Substitutions in a minibinder against a plasmid stabilization system protein

The target was a plasmid stabilization system protein from Mycobacteriales.

Target sequence: MTAVYQIDLTRRAARDLRKIQRGDPKLYGQIIHAIQALSTDPYPDGHVDLGGREGYRIRVRDHRILYSVEDHRLIVEVARVGPRGDVYK

Starting minibinder sequence: MVDELERKIDEQLEKVRESIKTVPNIHDLHFLFMVHNTKASRAIKKVRGLSYLLSKEERERLEEVVDEKAEEFNALHAEIMKQQLEWEAQ

Folding the sequences together gives this model.
């Protein structure tokens, strides 16, 4: 059976997504699609291991999706979504 | 404690059901599903962290509720995926 991960959004990630929804609905749709895809492949081509900690990053256009993976619980937690400079603050 | 958890999870399930009926944008629907599923997941985690306060019977009921509600969320997600596939086939 193919593992399917549950996607959890932090409060900040949900707020990030609502902001993008208001400002750029096309990019918002692309980002939602990319987050959904993590449920069946949390390590897609182009993912970046952020080192030291077990955090990861993928890119959609000029935005980043920062997430962590708990493999044994099948959970992906999305922590932040936004432009390069915004997600590392 | 378990009865309150079940009520909170049922509230989130109902919000997803309402969204399926009222929200036409498939990306918004997926987003809302993730929001409500997350709220249920957080509530479950909180009660599991307090499981030392539960009797054996209450711990068994907790896991039955969690399993049952997870199946309900999965069914709603499958319904959203079905709507997505129908939209893409147009």
């Amino acid at each position: 059976m193919t593992a399917v991960y549950q996607i959890d959004l932090t409060r900040r990630a949900a707020r990030d997504l609502r902001k993008i929804q208001r400002g750029d609905p096309k990019l918002y749709g692309q980002i939602i699609h990319a987050i959904q895809a993590l449920s069946t492949d949390p390590y897609p081509d182009g993912h970046v291991d952020l080192g030291g900690r077990e955090g990861y990053r993928i890119r959609v256009r000029d935005h980043r999706i920062l997430y962590s993976v708990e493999d044994h619980r099948l959970i992906v937690e999305v922590a932040r979504v936004g432009p390069r400079g915004d997600v590392y603050k | 404690m378990v009865d309150e958890l079940e009520r909170k999870i049922d509230e989130q399930l109902e919000k997803v059901r309402e969204s399926i009926k009222t929200v036409p944008n498939i990306h918004d629907l997926h987003f809302l599903f993730m929001v409500h599923n997350t709220k249920a997941s957080r509530a479950i985690k909180k009660v599991r962290g307090l499981s030392y306060l539960l009797s054996k019977e209450e711990r068994e009921r907790l896991e039955e509720v969690v399993d049952e509600k997870a199946e309900e969320f999965n069914a709603l997600h499958a319904e959203i995926m079905k709507q997505q596939l129908e939209w893409e086939a147009q």

Every structure and binding outcome here came from a computational prediction, and none was measured in an experiment.

(1) We began with the starting design as the incumbent, the best design so far. The first variant changed Asn37 to Tyr in the binder's second helix, where the asparagine had only grazed the target's Gln6. With this substitution, affinity was predicted to fall sharply. No reliable bound arrangement emerged. So light a contact hardly explained the loss, though there may have been no room for a ring.

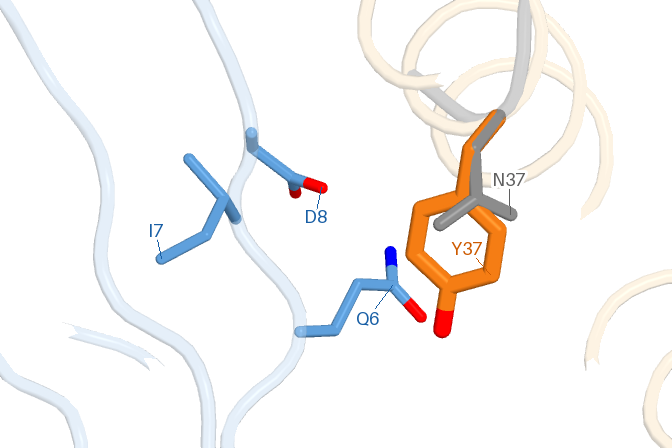
Asn37 to Tyr, overlaid on the incumbent's pose, with the old side chain gray, the new one orange, and target Gln6, Ile7 and Asp8 blue. Throughout, dashed lines are the polar contacts of just the one model drawn; a bond that most other predictions lack is treated as absent in the text.

(2) Next came Phe31 to Gln together with Asn37 to Ser. Asn37 had brushed the target's Gln6, while Phe31, on the same helix, had nestled among the target's Leu9, Ala14, Leu17, Arg18 and Ile32. Of the two designs, the incumbent was by far the better predicted binder. The variant could not be placed with confidence. A polar amide probably suited that mostly hydrophobic pocket poorly, although the serine could have contributed.

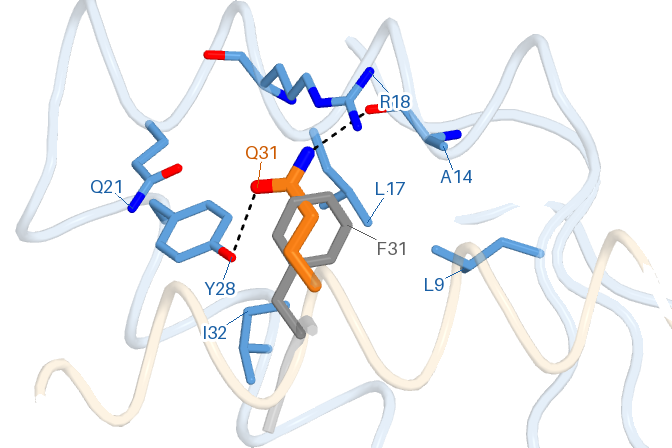
Phe31 to Gln, among target Leu9, Ala14, Leu17, Arg18 and Ile32.

(3) This variant changed Thr38 to Phe. The threonine, also on the second helix, had rested against the target's Asp8 and hydrogen-bonded to the backbone of its Leu9, both in a strand. The model suggested that the substitution greatly hindered recognition, and it found no dependable complex. Phenylalanine lacked the hydroxyl for such a bond and may also have crowded the strand.

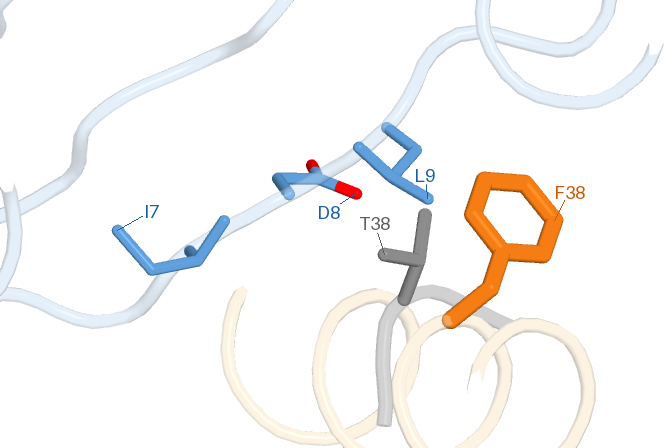
Thr38 to Phe, beside target Ile7, Asp8 and Leu9.

(4) Thr38 to Lys replaced the same threonine, with its contacts to the target's Asp8 and Leu9. After this change, affinity was expected to drop steeply. The binder's position became uncertain. One might have imagined lysine pairing with Asp8, but its long, charged chain was probably a poor substitute for a short residue close to the target's backbone.

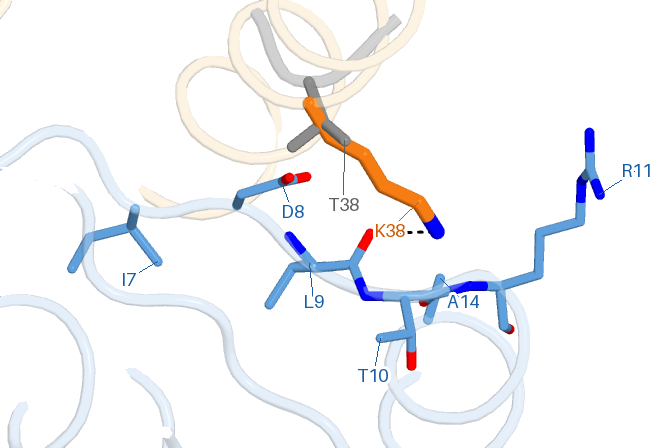
Thr38 to Lys, with target Asp8, Leu9, Thr10 and Arg11.

(5) Met34 to Lys and Val35 to Ser came together on the second helix. The methionine had lain against the target's Ile7, Leu9 and Ile35, and the valine had skimmed its Leu9 and Arg18. Between incumbent and variant, the prediction strongly favored the incumbent. No convincing bound structure formed. Putting a charge into a hydrophobic patch was a plausible cause, but neither substitution was tested alone.

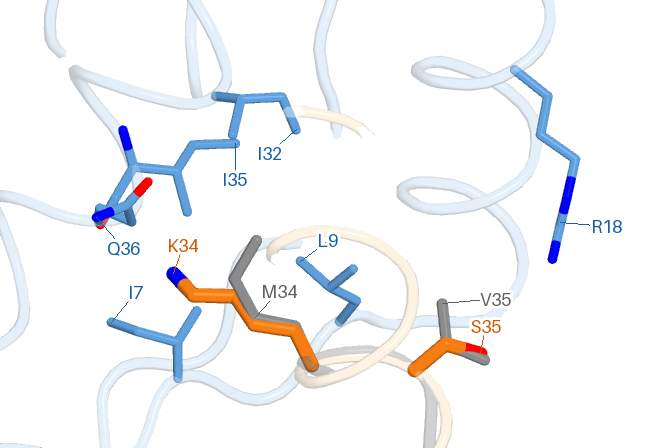
Met34 to Lys and Val35 to Ser, overlaid on the incumbent's pose near target Ile7, Leu9, Arg18 and Ile35.

(6) Met34 to Ile altered the residue facing the target's Ile7, Leu9 and Ile35. The model indicated that this hindered recognition. Isoleucine kept Ile7 and Leu9 but no longer reached Ile35. Elsewhere, the binder's Thr38 gained a hydrogen bond to the backbone of target Ile7, and the binder's His27 lost touch with target Ile32. Hydrophobicity alone seemed insufficient, and methionine's length and flexibility probably mattered.

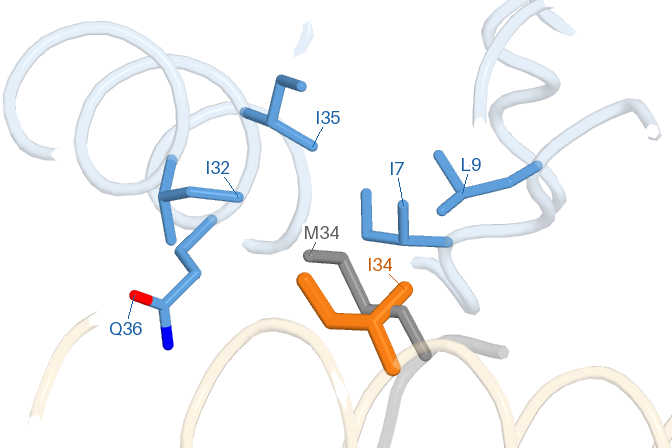
Met34 to Ile, with target Ile7, Leu9, Ile32 and Ile35.

(7) Phe31 to Pro was paired with Arg42 to Ala. Phe31 had filled the target's hydrophobic pocket, while Arg42, further along the helix, had hydrogen-bonded to the backbone of target Leu9, near the like charge of target Arg11. With both substitutions, predicted affinity decreased greatly, and no trustworthy complex remained. Any relief of repulsion was presumably outweighed by the lost ring, the lost bond or proline's tendency to disrupt helices.

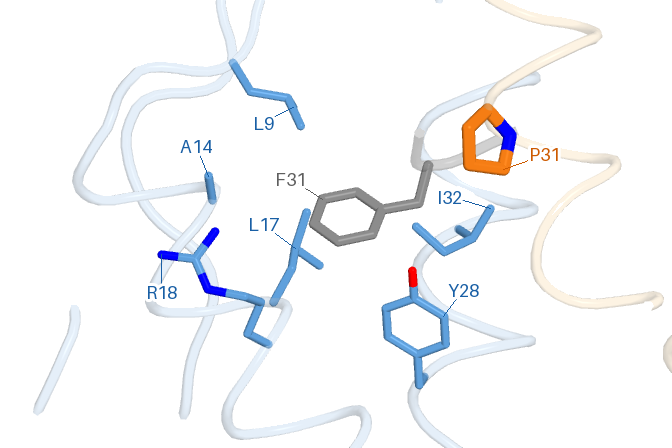
Phe31 to Pro, among target Leu9, Ala14, Leu17, Arg18 and Ile32.

(8) Thr38 to Leu exchanged the threonine that touched the target's Asp8 and bonded to its Leu9 backbone. Of the pair, the much better computed binder was the incumbent. The variant had no well-defined placement. Leucine generally suits a helix, but here its added bulk and missing hydroxyl probably counted for more.

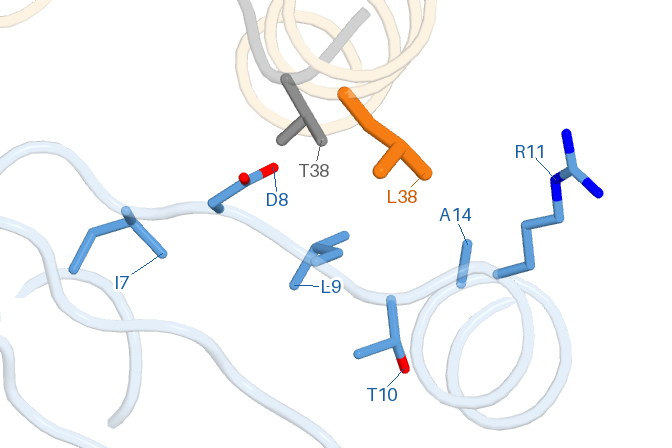
Thr38 to Leu, beside target Asp8, Leu9, Thr10 and Arg11.

(9) Asp28 to Val came early in the second helix, where the aspartate had hydrogen-bonded to the target's Gln21 and Tyr28. The model suggested that this severely impaired recognition, and it left the binding arrangement unresolved. Valine's side chain could make neither bond, so this end of the helix had likely lost a polar anchor.

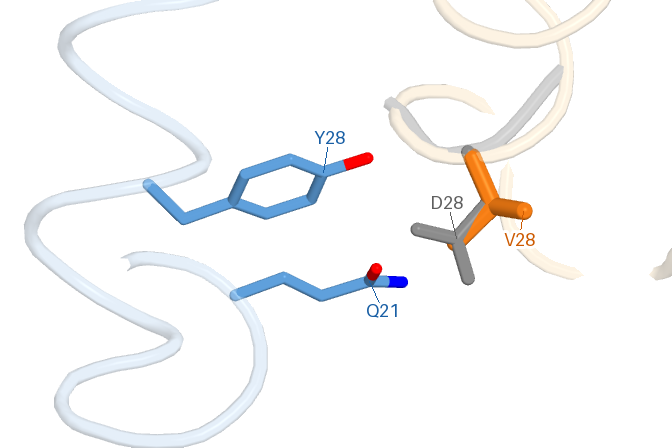
Asp28 to Val, overlaid on the incumbent's pose beside target Gln21 and Tyr28.

(10) Asn37 to Asp accompanied Thr38 to Phe. These neighbors had faced the target's strand, the asparagine lightly at Gln6 and the threonine at Asp8 and Leu9. Under the double substitution, affinity was predicted to fall a long way. No contacts could be reliably assigned. Phe38 alone had already been very costly, so the aspartate evidently offered no rescue, and its own effect stayed unknown.

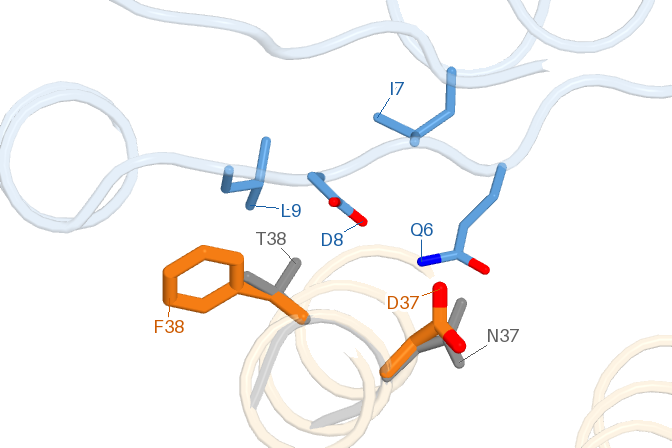
Asn37 to Asp and Thr38 to Phe, overlaid on the incumbent's pose along target Gln6, Ile7, Asp8 and Leu9.

(11) Phe31 to Ala came with Arg48 to Tyr. Phe31 had occupied the pocket around the target's Leu9, Leu17 and Ile32, whereas Arg48, later in the same helix, had made no lasting target contact. The better predicted binder of the two was the incumbent, by a wide margin. The variant found no secure position. An emptied pocket was the likelier explanation, though the tyrosine could not be excluded.

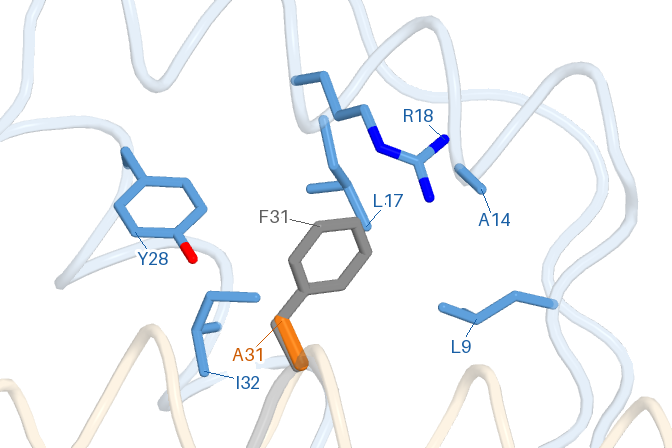
Phe31 to Ala, overlaid on the incumbent's pose among target Leu9, Ala14, Leu17, Arg18 and Ile32.

(12) Phe31 to Glu changed only the residue surrounded by the target's Leu9, Ala14, Leu17, Arg18 and Ile32. According to the model, recognition suffered greatly, and no credible complex resulted. Even with Arg18 nearby, the pocket apparently called for a nonpolar surface, and burying a carboxylate there would have been costly.

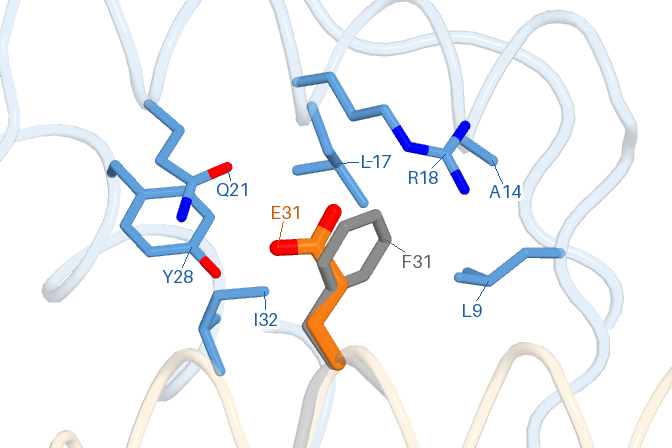
Phe31 to Glu, overlaid on the incumbent's pose among target Leu9, Leu17, Arg18 and Ile32.

(13) Gln84 to Ile took us to the binder's third helix, where the glutamine had just reached the target's Gln36. With this substitution, expected affinity declined sharply. The bound arrangement was unclear, and the faint original contact did not account for so large an effect. Perhaps a short, branched side chain could not span the gap to the target.

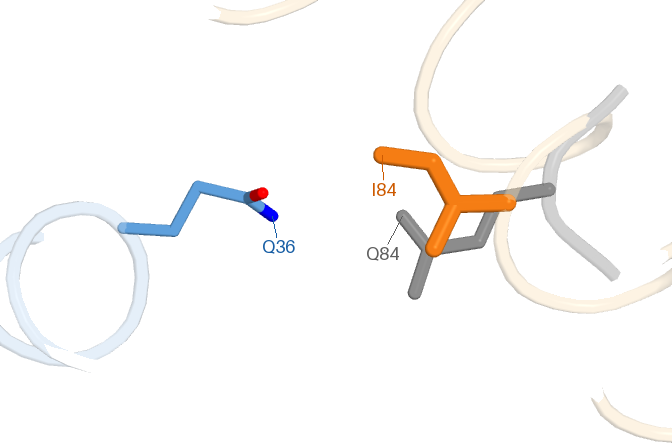
Gln84 to Ile, overlaid on the incumbent's pose near target Gln36.

(14) His30 to Tyr returned us to the second helix, where the histidine had leaned on the target's Gln36. Of the two designs, the better predicted binder was the variant. Tyrosine kept Gln36 and also reached target Ile32, while the binder's Met81 settled against Gln36. The larger ring probably covered this target helix more fully. The variant became the incumbent, carrying Tyr30 forward.

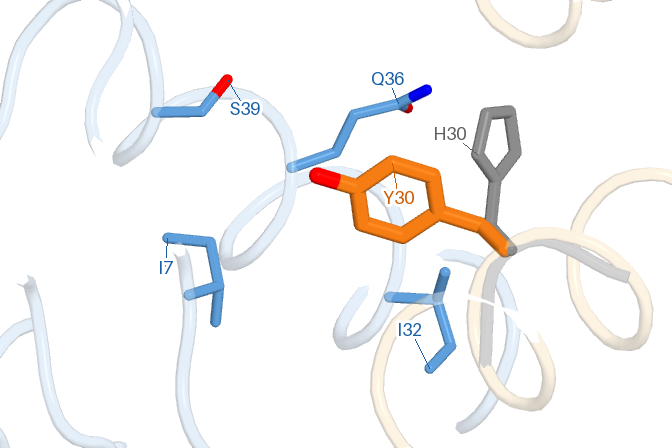
His30 to Tyr, with target Ile7, Ile32, Gln36 and Ser39.

(15) Gln84 to Trp and Leu85 to Ala were made together on the third helix. In the incumbent, Gln84 had grazed the target's His33 and Gln36, and Leu85 had lacked any consistent target contact. The model suggested that the pair greatly enhanced recognition. Trp84 lay against the target's Ile32, His33 and Gln36, while Ala85 stayed out of steady contact. Relative to the incumbent, the binder's Thr38 gained packing against target Asp8, and its Ser41 lost a hydrogen bond to that residue. The broad indole offered a plausible explanation, but the gain belonged to the pair, and both substitutions passed into the new incumbent.

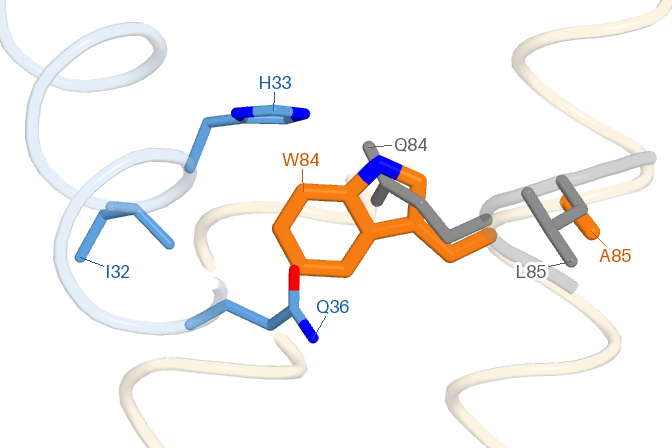
Gln84 to Trp and Leu85 to Ala, with target Ile32, His33 and Gln36.

(16) Trp84 to Lys replaced the ring that covered the target's Ile32, His33 and Gln36. In that event, affinity was predicted to decrease. Lysine hydrogen-bonded to His33 but gave up the packing. Since Ala85 was unchanged, this suggested that the tryptophan itself mattered, and that reaching the target was worth less than covering it. The incumbent kept Trp84.

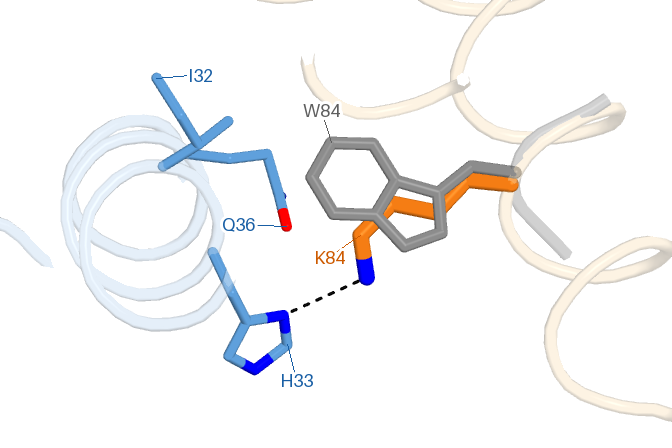
Trp84 to Lys, beside target Ile32, His33 and Gln36.

(17) Phe31 to Tyr was combined with Thr38 to Trp. Phe31 had touched the target's Leu9, Ala14, Leu17, Arg18 and Ile32, and Thr38 its Asp8 and Leu9 backbone. Between the two designs, the incumbent was much the better modelled binder. Tyr31 hydrogen-bonded to the backbone of target Ala14 but lost Arg18 and Ile32. Trp38 lay along the target's Asp8, Leu9 and Thr10, and bonded to its Glu77 in place of the Leu9 backbone. The binder's Asn37 and Ser41 gained hydrogen bonds to the target's Ile7 backbone and Asp8, respectively, while the binder's Arg42 lost its bond to Leu9 and its packing against target Arg11. The new contacts apparently failed to repay those displaced, though neither substitution could be blamed alone.

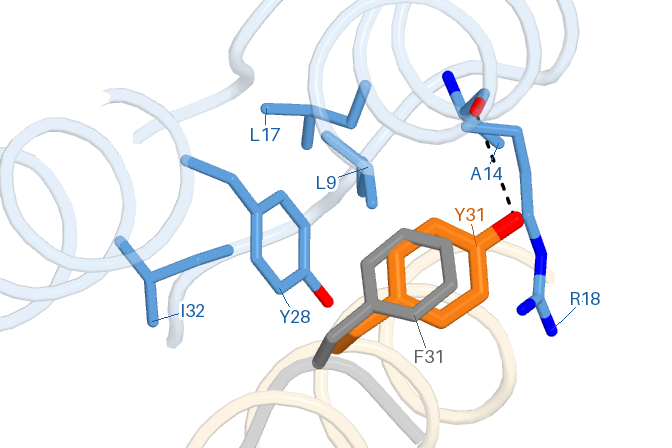
Phe31 to Tyr, among target Leu9, Ala14, Leu17, Arg18 and Ile32.

(18) Phe31 to Met came with Met81 to Thr. Phe31 had sat in the target's hydrophobic pocket, and Met81, on the third helix, against the target's Gln36. The model indicated that the pair hindered recognition, so the incumbent stood. Both new residues kept their predecessors' partners, and the binder's Ser41 gained a hydrogen bond to target Asp8, so the contacts did not explain the decline. A flexible methionine may have filled the pocket less snugly, or threonine may have covered Gln36 less well.

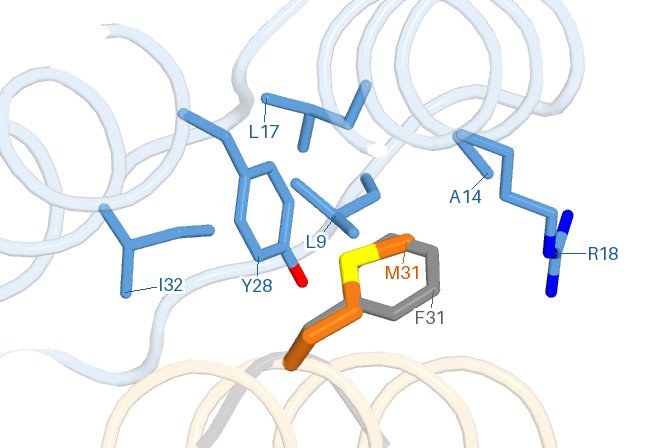
Phe31 to Met, among target Leu9, Ala14, Leu17, Arg18 and Ile32.

The best design overall was variant 15, which carried His30 to Tyr, Gln84 to Trp and Leu85 to Ala. It was predicted to bind far better than the starting design, with a confidently modelled interface.

Final sequence: MVDELERKIDEQLEKVRESIKTVPNIHDLYFLFMVHNTKASRAIKKVRGLSYLLSKEERERLEEVVDEKAEEFNALHAEIMKQWAEWEAQ

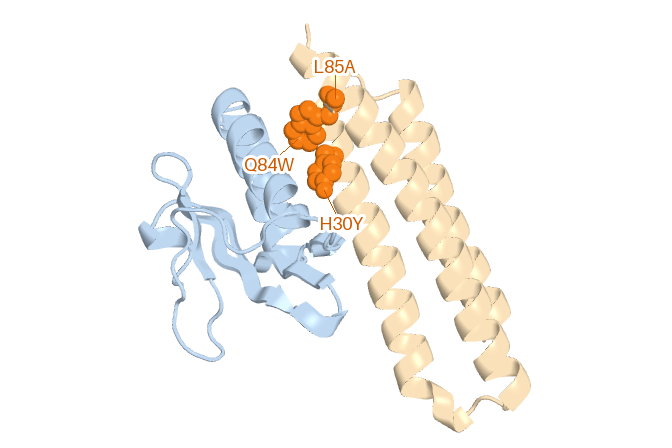
The whole final complex, with the target pale blue, the binder pale orange, and the binder's Tyr30, Trp84 and Ala85 side chains as orange spheres.

So what did this target want from a binder? The predictions favored a hydrophobic center on the binder's second helix, with Phe31 in the pocket around target Leu9, Leu17 and Ile32, and a long, flexible Met34 reaching target Ile35. Polar residues flanked that center: the binder's Asp28 bonded to target Gln21 and Tyr28, and its small Thr38 to the target's Leu9 backbone. The binder's Ser41 and Arg42 also bonded to the strand, though neither was tested alone. Over the target helix bearing Ile32, His33 and Gln36, the predictions preferred broad aromatic side chains, the binder's Tyr30 and Trp84.

On the binder, the predictions argued against charge at position 31, bulk at 37 or 38, valine at 28, isoleucine at 34 or 84, and lysine in place of Trp84. No variant that replaced Phe31, Met34 or Thr38 was predicted to bind as well as its incumbent.